# Designing a minibinder against a DUF386 protein

The target is a DUF386 domain-containing protein from Bacteroidota.

Target sequence: MIIDSLNNISKYTALHPLFPKAFEYIQNLDIKNLKIGTFPIQNQDIFAIINESAMGTIKDTHLEAHNQYIDIQVPFSKTEMFGWAPRSILRNPLTEYDEIEDIQYFKDHYSFTFELQPENFVIFFPQDAHAPCLGEGNILKLVIKIKVIP

Starting binder sequence: REFAELFPPNPYEVPSREQARAVAAQLAEEFPELSEFEIRLLFIFLRAQIRVYRANATPEEHEGFPERAAELKEEAVEIIKEARAAQ

This is the structural model for those sequences.
Amino acid sequence: MIIDSLNNISKYTALHPLFPKAFEYIQNLDIKNLKIGTFPIQNQDIFAIINESAMGTIKDTHLEAHNQYIDIQVPFSKTEMFGWAPRSILRNPLTEYDEIEDIQYFKDHYSFTFELQPENFVIFFPQDAHAPCLGEGNILKLVIKIKVIP
Amino acid sequence: REFAELFPPNPYEVPSREQARAVAAQLAEEFPELSEFEIRLLFIFLRAQIRVYRANATPEEHEGFPERAAELKEEAVEIIKEARAAQ
């Protein structure tokens, strides 16, 4: 897991061959004129999700993990709280892995929670189990999906 | 099967793998011109939008959910078709 300011995002370019393209998209985003939707950026290898998401309580949210894609997440409208745990310690799957949504949910409790402010980002790799959108109301956010193996 | 019935009434319920497959299969049948990847994008958008609608719905808006779900489906398909046309 990587958490930093968007001002520092270029420091992580060497971690994946498609990160330069994904980071360029984020830096060129017109936050004042965001369009909600799901947008291919580079074939199936990179796509963006810009959406309003319903936030939930600890009881309503579960740790999730992905196999096919890396997540870069950026909140826009307010601070987002996340739960996190290393996937390797999870013992209690809630669901089987779903290839259509690229997701598996877990019953395990998070190891810790953290806050992510607007103008900051988080990168979740397949080994990062995370529970996003902890809180009340709705949040406008970006999720970039980057194929693990292009 | 009515499209709205594919979505759980509780917006915070973790979707089953069976539900995800049922939604994807119905979208693929209804929109055979869309690729498997485009169906995935459509499903991701729809699930998020329906979740927001149901989480914020008044009693009257809950009664209108089947019509709203159909509207959201058409809006999402337009977004995908516009993205394809711009390529």
């Amino acid at each position: 897991m990587i958490i930093d300011s968007l001002n520092n995002i270029s420091k992580y370019t060497a971690l994946h061959p498609l990160f330069p393209k994904a980071f360029e998209y984020i830096q060129n985003l017109d936050i004042k004129n965001l369009k909600i939707g799901t947008f291919p950026i580079q074939n199936q290898d990179i796509f963006a999700i810009i959406n309003e998401s319903a936030m939930g309580t600890i009881k309503d949210t579960h740790l999730e993990a992905h196999n096919q894609y890396i997540d870069i997440q950026v909140p826009f409208s307010k601070t987002e709280m996340f739960g996190w745990a290393p996937r390797s310690i999870l013992r209690n799957p809630l669901t089987e892995y779903d290839e259509i949504e690229d997701i598996q949910y877990f019953k395990d409790h998070y190891s810790f929670t953290f806050e992510l402010q607007p103008e900051n980002f988080v990168i979740f790799f397949p080994q990062d189990a995370h529970a996003p959108c902890l809180g009340e109301g709705n949040i406008l956010k970006l999720v970039i999906k980057i194929k693990v193996i292009p | 099967r009515e499209f709205a019935e594919l979505f759980p009434p509780n917006p915070y319920e973790v979707p089953s793998r069976e539900q995800a497959r049922a939604v994807a299969a119905q979208l693929a049948e209804e929109f055979p011109e869309l690729s498997e990847f485009e169906i995935r994008l459509l499903f991701i958008f729809l699930r998020a939008q329906i979740r927001v609608y149901r989480a914020n719905a008044t009693p009257e808006e809950h009664e209108g959910f089947p019509e709203r779900a159909a509207e959201l489906k058409e809006e999402a398909v337009e977004i995908i078709k516009e993205a394809r046309a711009a390529q």

Nothing here has been measured; every structure and every outcome is a computed prediction.

Trial 1. The starting binder, our first baseline, takes glycine in place of Arg17, a first-helix residue that forms salt bridges with the target's Glu96 and Glu99 and rests against Asp98. Against the target, this makes for an essentially unchanged binder in the prediction, so the baseline stands. Glycine only grazes Asp98, and the binder's Arg21 also loses its bridge to Glu99, suggesting that these charge pairs are dispensable.

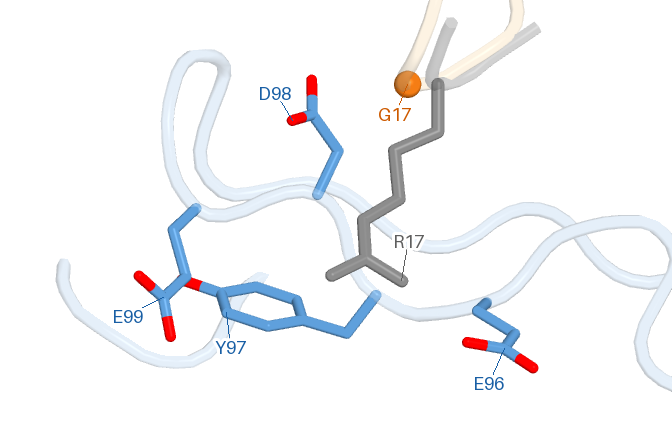
Glycine in place of Arg17 near target Glu96 through Glu99, with the old residue gray, the new one orange and the target's residues blue. Each close-up shows one of several predicted models, with close polar atoms joined by dashes; the text follows the consensus of the predictions, so the two can differ.

Trial 2. Leucine goes in place of Pro15, a binder loop residue lying against the target's Tyr105. The predicted effect on binding is favorable, and this becomes the baseline. Leucine only brushes target Thr95, but binder Tyr12 now leans on target Met55, and binder Arg17 hydrogen-bonds to the backbone of target Tyr97. Removing the rigid proline may let its neighbors settle better.

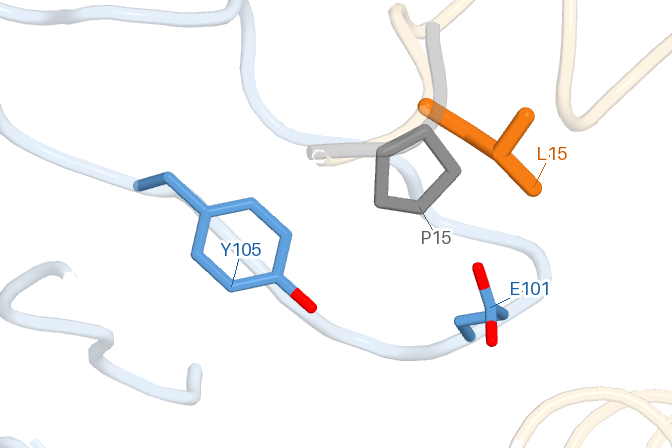
Leucine in place of Pro15, with target Glu101 and Tyr105.

Trial 3. The binder's second helix takes leucine in place of Phe45, which covers the target's Ile36, Gly37, Thr38 and Asn51. Its third helix takes valine in place of Ile79, which also meets Gly37. For predicted binding, the pair is beneficial, and both join the baseline. Leucine keeps the Gly37 contact while valine hardly reaches the target, and the backbone of binder Leu41 gains a hydrogen bond to Thr38. Smaller side chains may let the helices approach this target strand, though neither replacement can be credited alone.

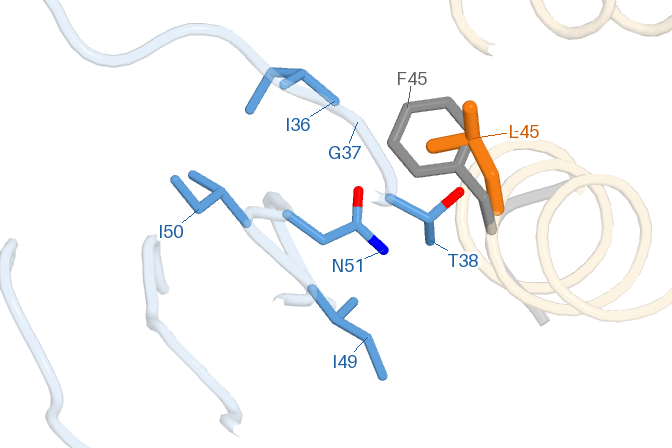
Leucine in place of Phe45, with target Ile36, Gly37, Thr38 and Asn51.

Trial 4. What is modeled here is glutamine in place of Phe37, a second-helix binder residue nestled against the target's Pro40, Gln44 and Phe47. It appears to impair binding severely and is dropped. No reliable bound arrangement emerges, probably because a flexible, polar amide cannot stand in for an aromatic ring against proline and phenylalanine.

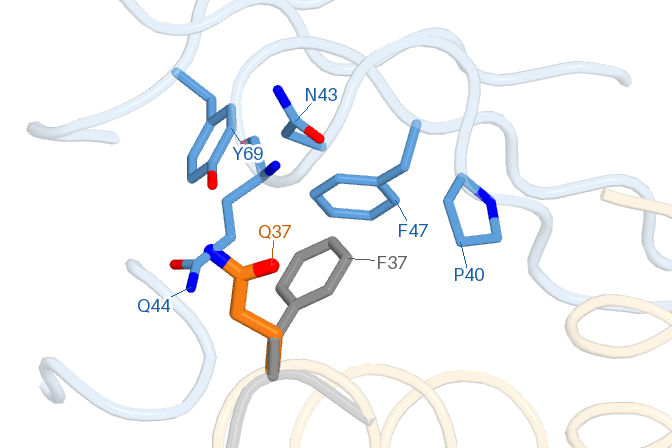
Glutamine in place of Phe37, overlaid on the baseline pose, with target Pro40, Gln44 and Phe47.

Trial 5. Here two binder replacements are examined: serine in place of Ala20, which skims the target's Asp98, Ile100 and Glu101, and leucine in place of Val52, which sits on target Ser53 and Ala54. Predicted binding is enhanced, and both enter the baseline. Serine hydrogen-bonds to Asp98, leucine spans target Glu52, Ala54 and Asn138, and binder Gln49 gains a hydrogen bond to target Asn51. The added hydroxyl, the longer reach or both could be responsible.

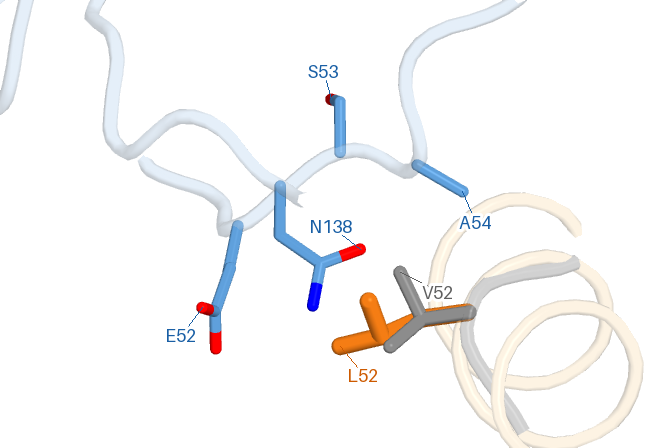
Leucine in place of Val52, with target Glu52, Ser53, Ala54 and Asn138.

Trial 6. The binder gets alanine in place of Ile44, which presses on the target's Thr38, Phe47 and Ile49, and isoleucine in place of Ala55, which grazes target Ala54. The predicted consequence is greatly weakened binding, so neither stays. The new isoleucine rests on Ala54, but alanine loses the hydrophobic patch, and binder Tyr12 and Arg40 each lose a hydrogen bond. Uncovering that patch is the likelier cause.

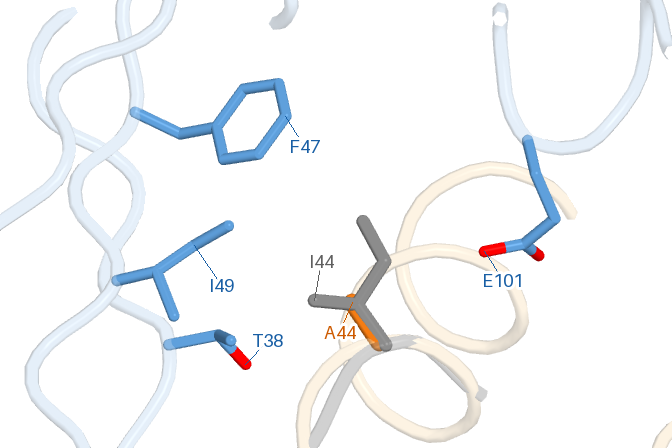
Alanine in place of Ile44, with target Thr38, Phe47, Ile49 and Glu101.

Trial 7. Serine goes in place of Ala83, where the binder's third helix lightly meets the target's Thr38, Phe39 and Pro40. This makes for a binder predicted to be about the same, and the baseline holds. Serine touches those residues just as lightly, its hydroxyl apparently finding no partner on the target.

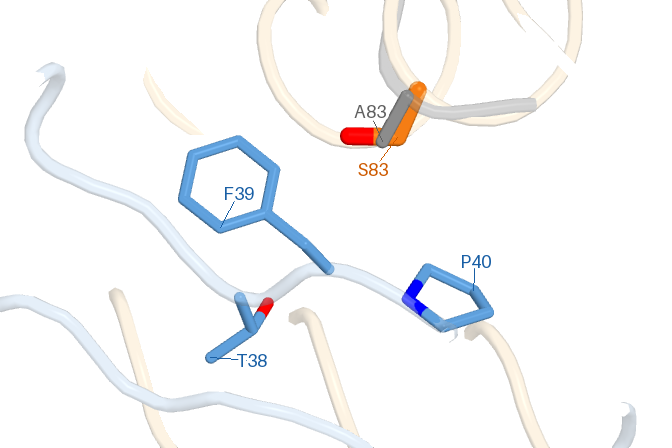
Serine in place of Ala83, with target Thr38, Phe39 and Pro40.

Trial 8. The binder receives methionine in place of Leu15, which brushes the target's Thr95, and tyrosine in place of Arg51, which hydrogen-bonds to the backbone of target Ala54. The computed effect on binding is strongly detrimental, and the pair is discarded. The complex is too uncertain to read contacts from. Tyrosine may be unable to reproduce arginine's backbone bond, though the loop change could also matter.

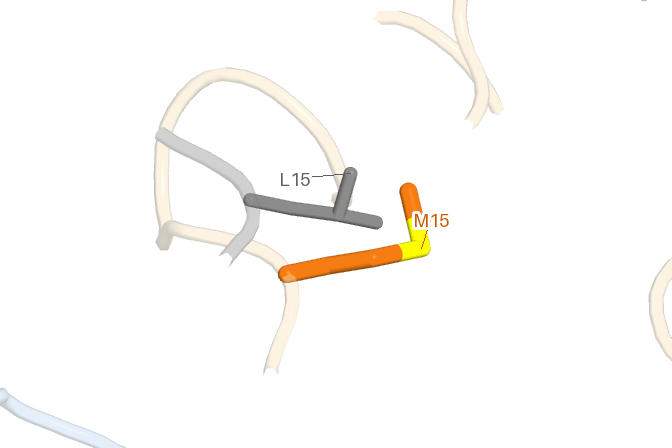
Methionine in place of Leu15, overlaid on the baseline pose, with no target residue close enough to draw.

Trial 9. Arginine goes in place of the binder's Leu15, beside target Thr95, and threonine in place of its Asn56, which hydrogen-bonds to target Asn138. For predicted binding, this is very harmful, and neither is kept. Arginine still only skims Thr95, threonine loses the hydrogen bond, and binder Tyr12 loses contacts with target Met55, Gly56 and Asp60. A shifted loop and threonine's shorter reach are both plausible causes.

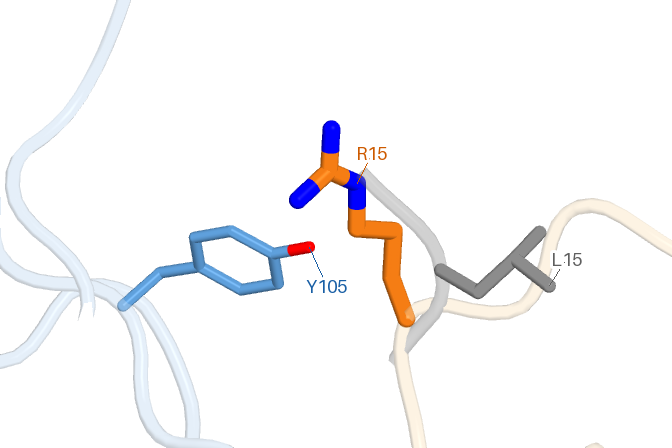
Arginine in place of Leu15, with target Tyr105.

Trial 10. This trial models asparagine in place of both the binder's Arg17, salt-bridged to target Glu96 and Glu99, and its Ala83, at the edge of target Thr38, Phe39 and Pro40. Predicted binding appears unaffected, leaving the baseline as it is. Asn17 hydrogen-bonds to the target backbone at Glu96 and Tyr97, and Asn83 does so at Thr38. These gains may simply offset the losses, which include binder Arg40's bond to target Tyr69.

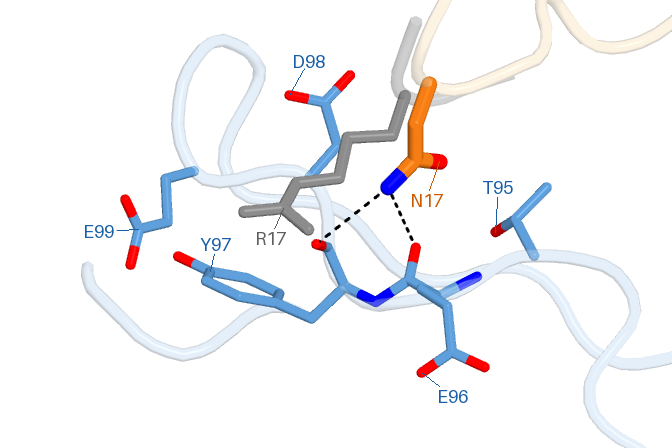
Asparagine in place of Arg17, with target Thr95 through Glu99.

Trial 11. Here the binder is examined with isoleucine in place of Val14, which lies on the target's Leu94 and Tyr105, and phenylalanine in place of Ala24, which touches target Ile100. Computed binding is little affected, and neither is adopted. Isoleucine trades Leu94 for target His62, while phenylalanine still meets only Ile100. The extra bulk seems to be accommodated without adding much.

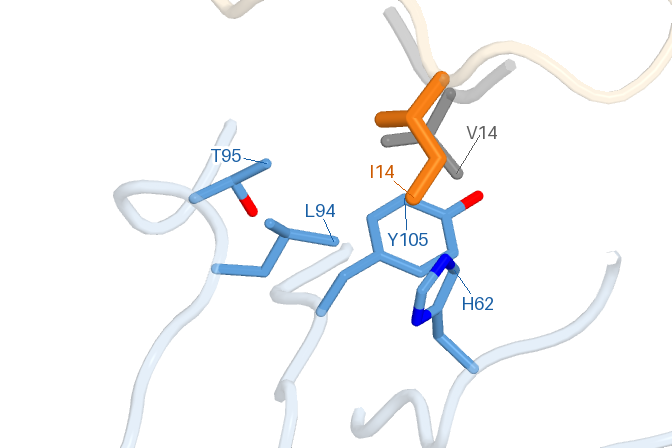
Isoleucine in place of Val14, with target His62, Leu94 and Tyr105.

Trial 12. Asparagine goes in place of Phe43, a second-helix binder residue leaning on the target's Ile100 and Glu101. The expected consequence is preserved binding, with no change of baseline. Asparagine hydrogen-bonds to Glu101, so a polar contact may make up for the missing ring beside this acidic loop.

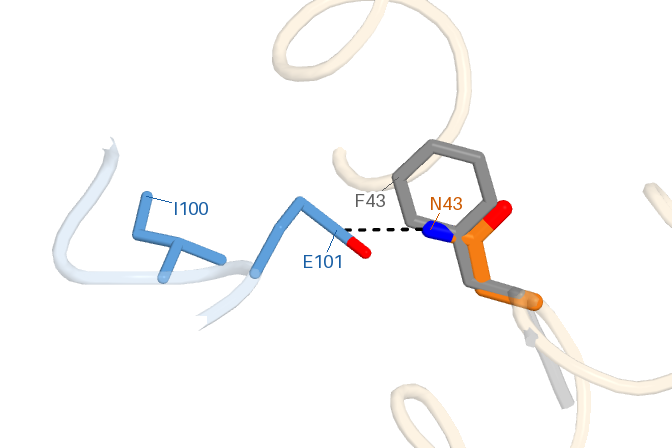
Asparagine in place of Phe43, with target Ile100 and Glu101.

Trial 13. The binder takes phenylalanine in place of Leu41, which fits against the target's Thr38, Pro40 and Phe47 and bonds to Thr38 through its own backbone. This makes for a worse binder in the prediction, so leucine stays. The ring touches the same residues, but the backbone bond disappears, as do binder Arg40's hydrogen bonds to target Gln68 and Tyr69. The larger side chain probably nudges the helix out of position.

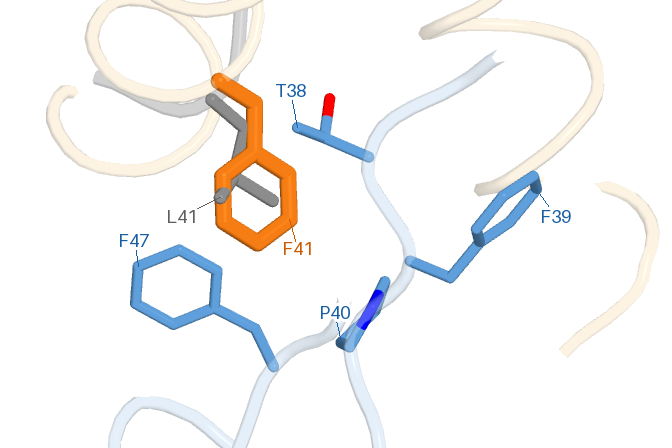
Phenylalanine in place of Leu41, with target Thr38, Pro40 and Phe47.

Trial 14. Tyrosine goes in place of the binder's Leu42, which scarcely reaches target Thr38, and glutamate in place of its Arg47, which forms a salt bridge with target Glu101. The predicted effect on binding is severely detrimental, and both are dropped. The binder can no longer be placed with confidence. Repulsion between the glutamates is a likely reason, although the bulky tyrosine may contribute.

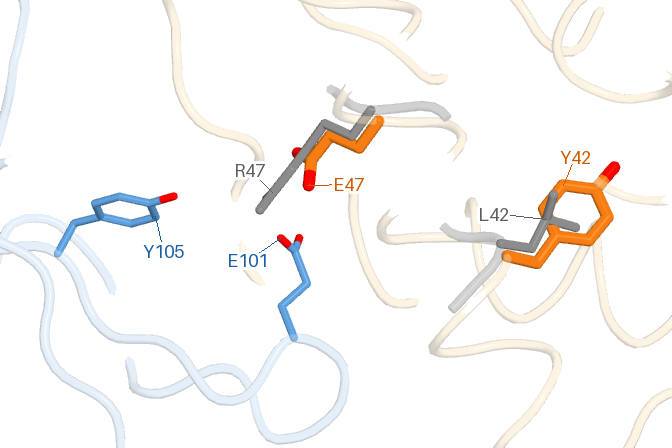
Glutamate in place of Arg47 and tyrosine in place of Leu42, with target Glu101 and Tyr105.

Trial 15. The binder gets threonine in place of Val14, which contacts target Leu94 and Tyr105, and valine in place of Leu52, which spans target Glu52, Ala54 and Asn138. For modeled binding, the combination is harmful and is set aside. Threonine keeps only Tyr105, and valine retreats to target Ser53 and Ala54. Reduced nonpolar contact at either site could explain the decline.

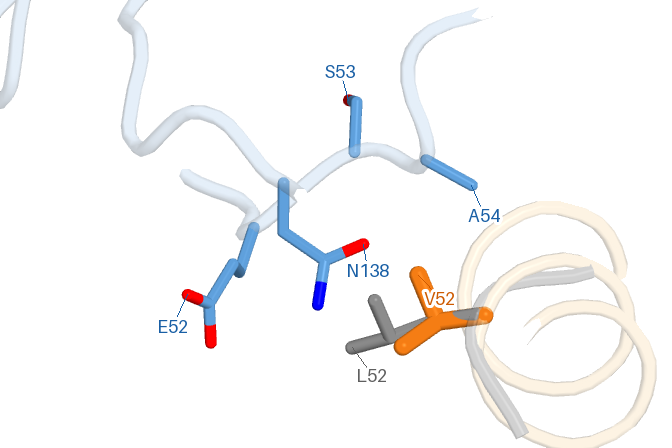
Valine in place of Leu52, with target Glu52, Ser53, Ala54 and Asn138.

Trial 16. What is modeled now is aspartate in place of the binder's Phe43, against target Ile100 and Glu101, with methionine in place of its Leu52, against target Glu52, Ala54 and Asn138. The pair appears to impair binding and is not retained. Aspartate puts a negative charge near Glu101, methionine loses Ala54, and the binder's first helix sheds contacts with the acidic loop. Since the similarly sized asparagine is tolerated at position 43, charge repulsion is a reasonable suspect, though methionine cannot be cleared.

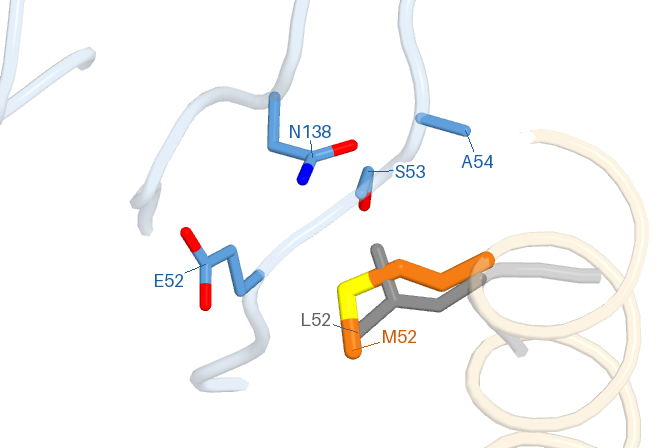
Methionine in place of Leu52, with target Glu52, Ser53, Ala54 and Asn138.

Trial 17. Here we examine glutamine in place of the binder's Leu15, which grazes target Thr95, and phenylalanine in place of its Arg51, which bonds to the backbone of target Ala54. Predicted binding is sharply diminished, and the baseline remains. There is no dependable complex to inspect. Phenylalanine's side chain cannot donate arginine's hydrogen bond, which may matter, but its effect cannot be separated from the loop replacement.

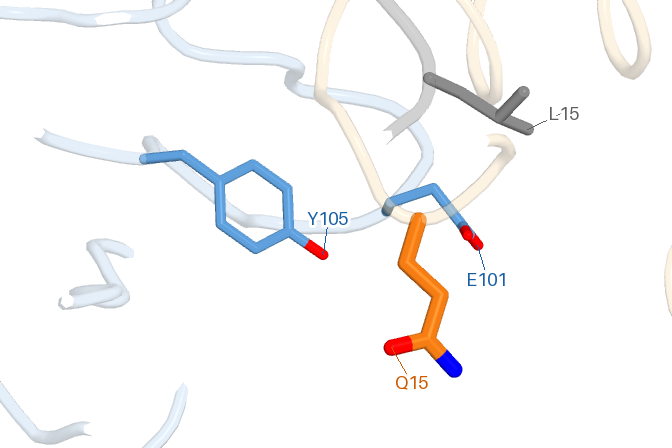
Glutamine in place of Leu15, overlaid on the baseline pose, with target Glu101 and Tyr105.

The best design is the baseline from trial 5, carrying Leu15, Ser20, Leu45, Leu52 and Val79. It is predicted to bind far better than the starting design, and its interface is modeled with confidence.

Final binder sequence: REFAELFPPNPYEVLSREQSRAVAAQLAEEFPELSEFEIRLLFILLRAQIRLYRANATPEEHEGFPERAAELKEEAVEVIKEARAAQ

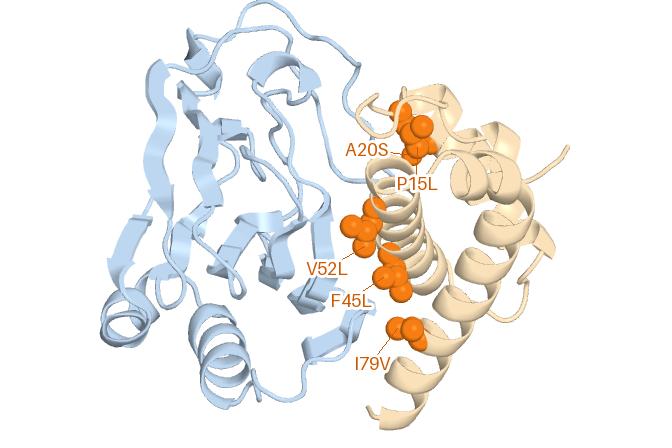
The final complex, with the target pale blue, the binder pale orange and the side chains that differ from the start as orange spheres.

The predictions favor a binder whose second helix brings well-fitted hydrophobic side chains to the target's Thr38, Pro40, Phe47 and Ile49. On the binder, that means an aromatic ring at 37, leucine at 41 and probably isoleucine at 44. Leucine at 45 and valine at 79 are favored together near target Gly37. So are binder Ser20 and Leu52, which reach target Asp98 and the surface around target Ala54, respectively. In the binder's loop, Tyr12 and Val14 supply the main contacts, and leucine is preferred to proline at 15.

Around this core, the predictions favor keeping the binder's polar links: Arg40 to target Gln68, Tyr69 and the acidic loop's backbone, Arg47 to target Glu101, Arg51 to the backbone of target Ala54, and Asn56 to target Asn138. The case for these rests on modeled contacts and paired replacements, while binder positions 17 and 83 look forgiving. The things to avoid are a polar amide at binder position 37, an aromatic ring at 41 and, with less certainty, a small residue at 44 or a negative charge at 43 or 47, facing the target's acidic loop.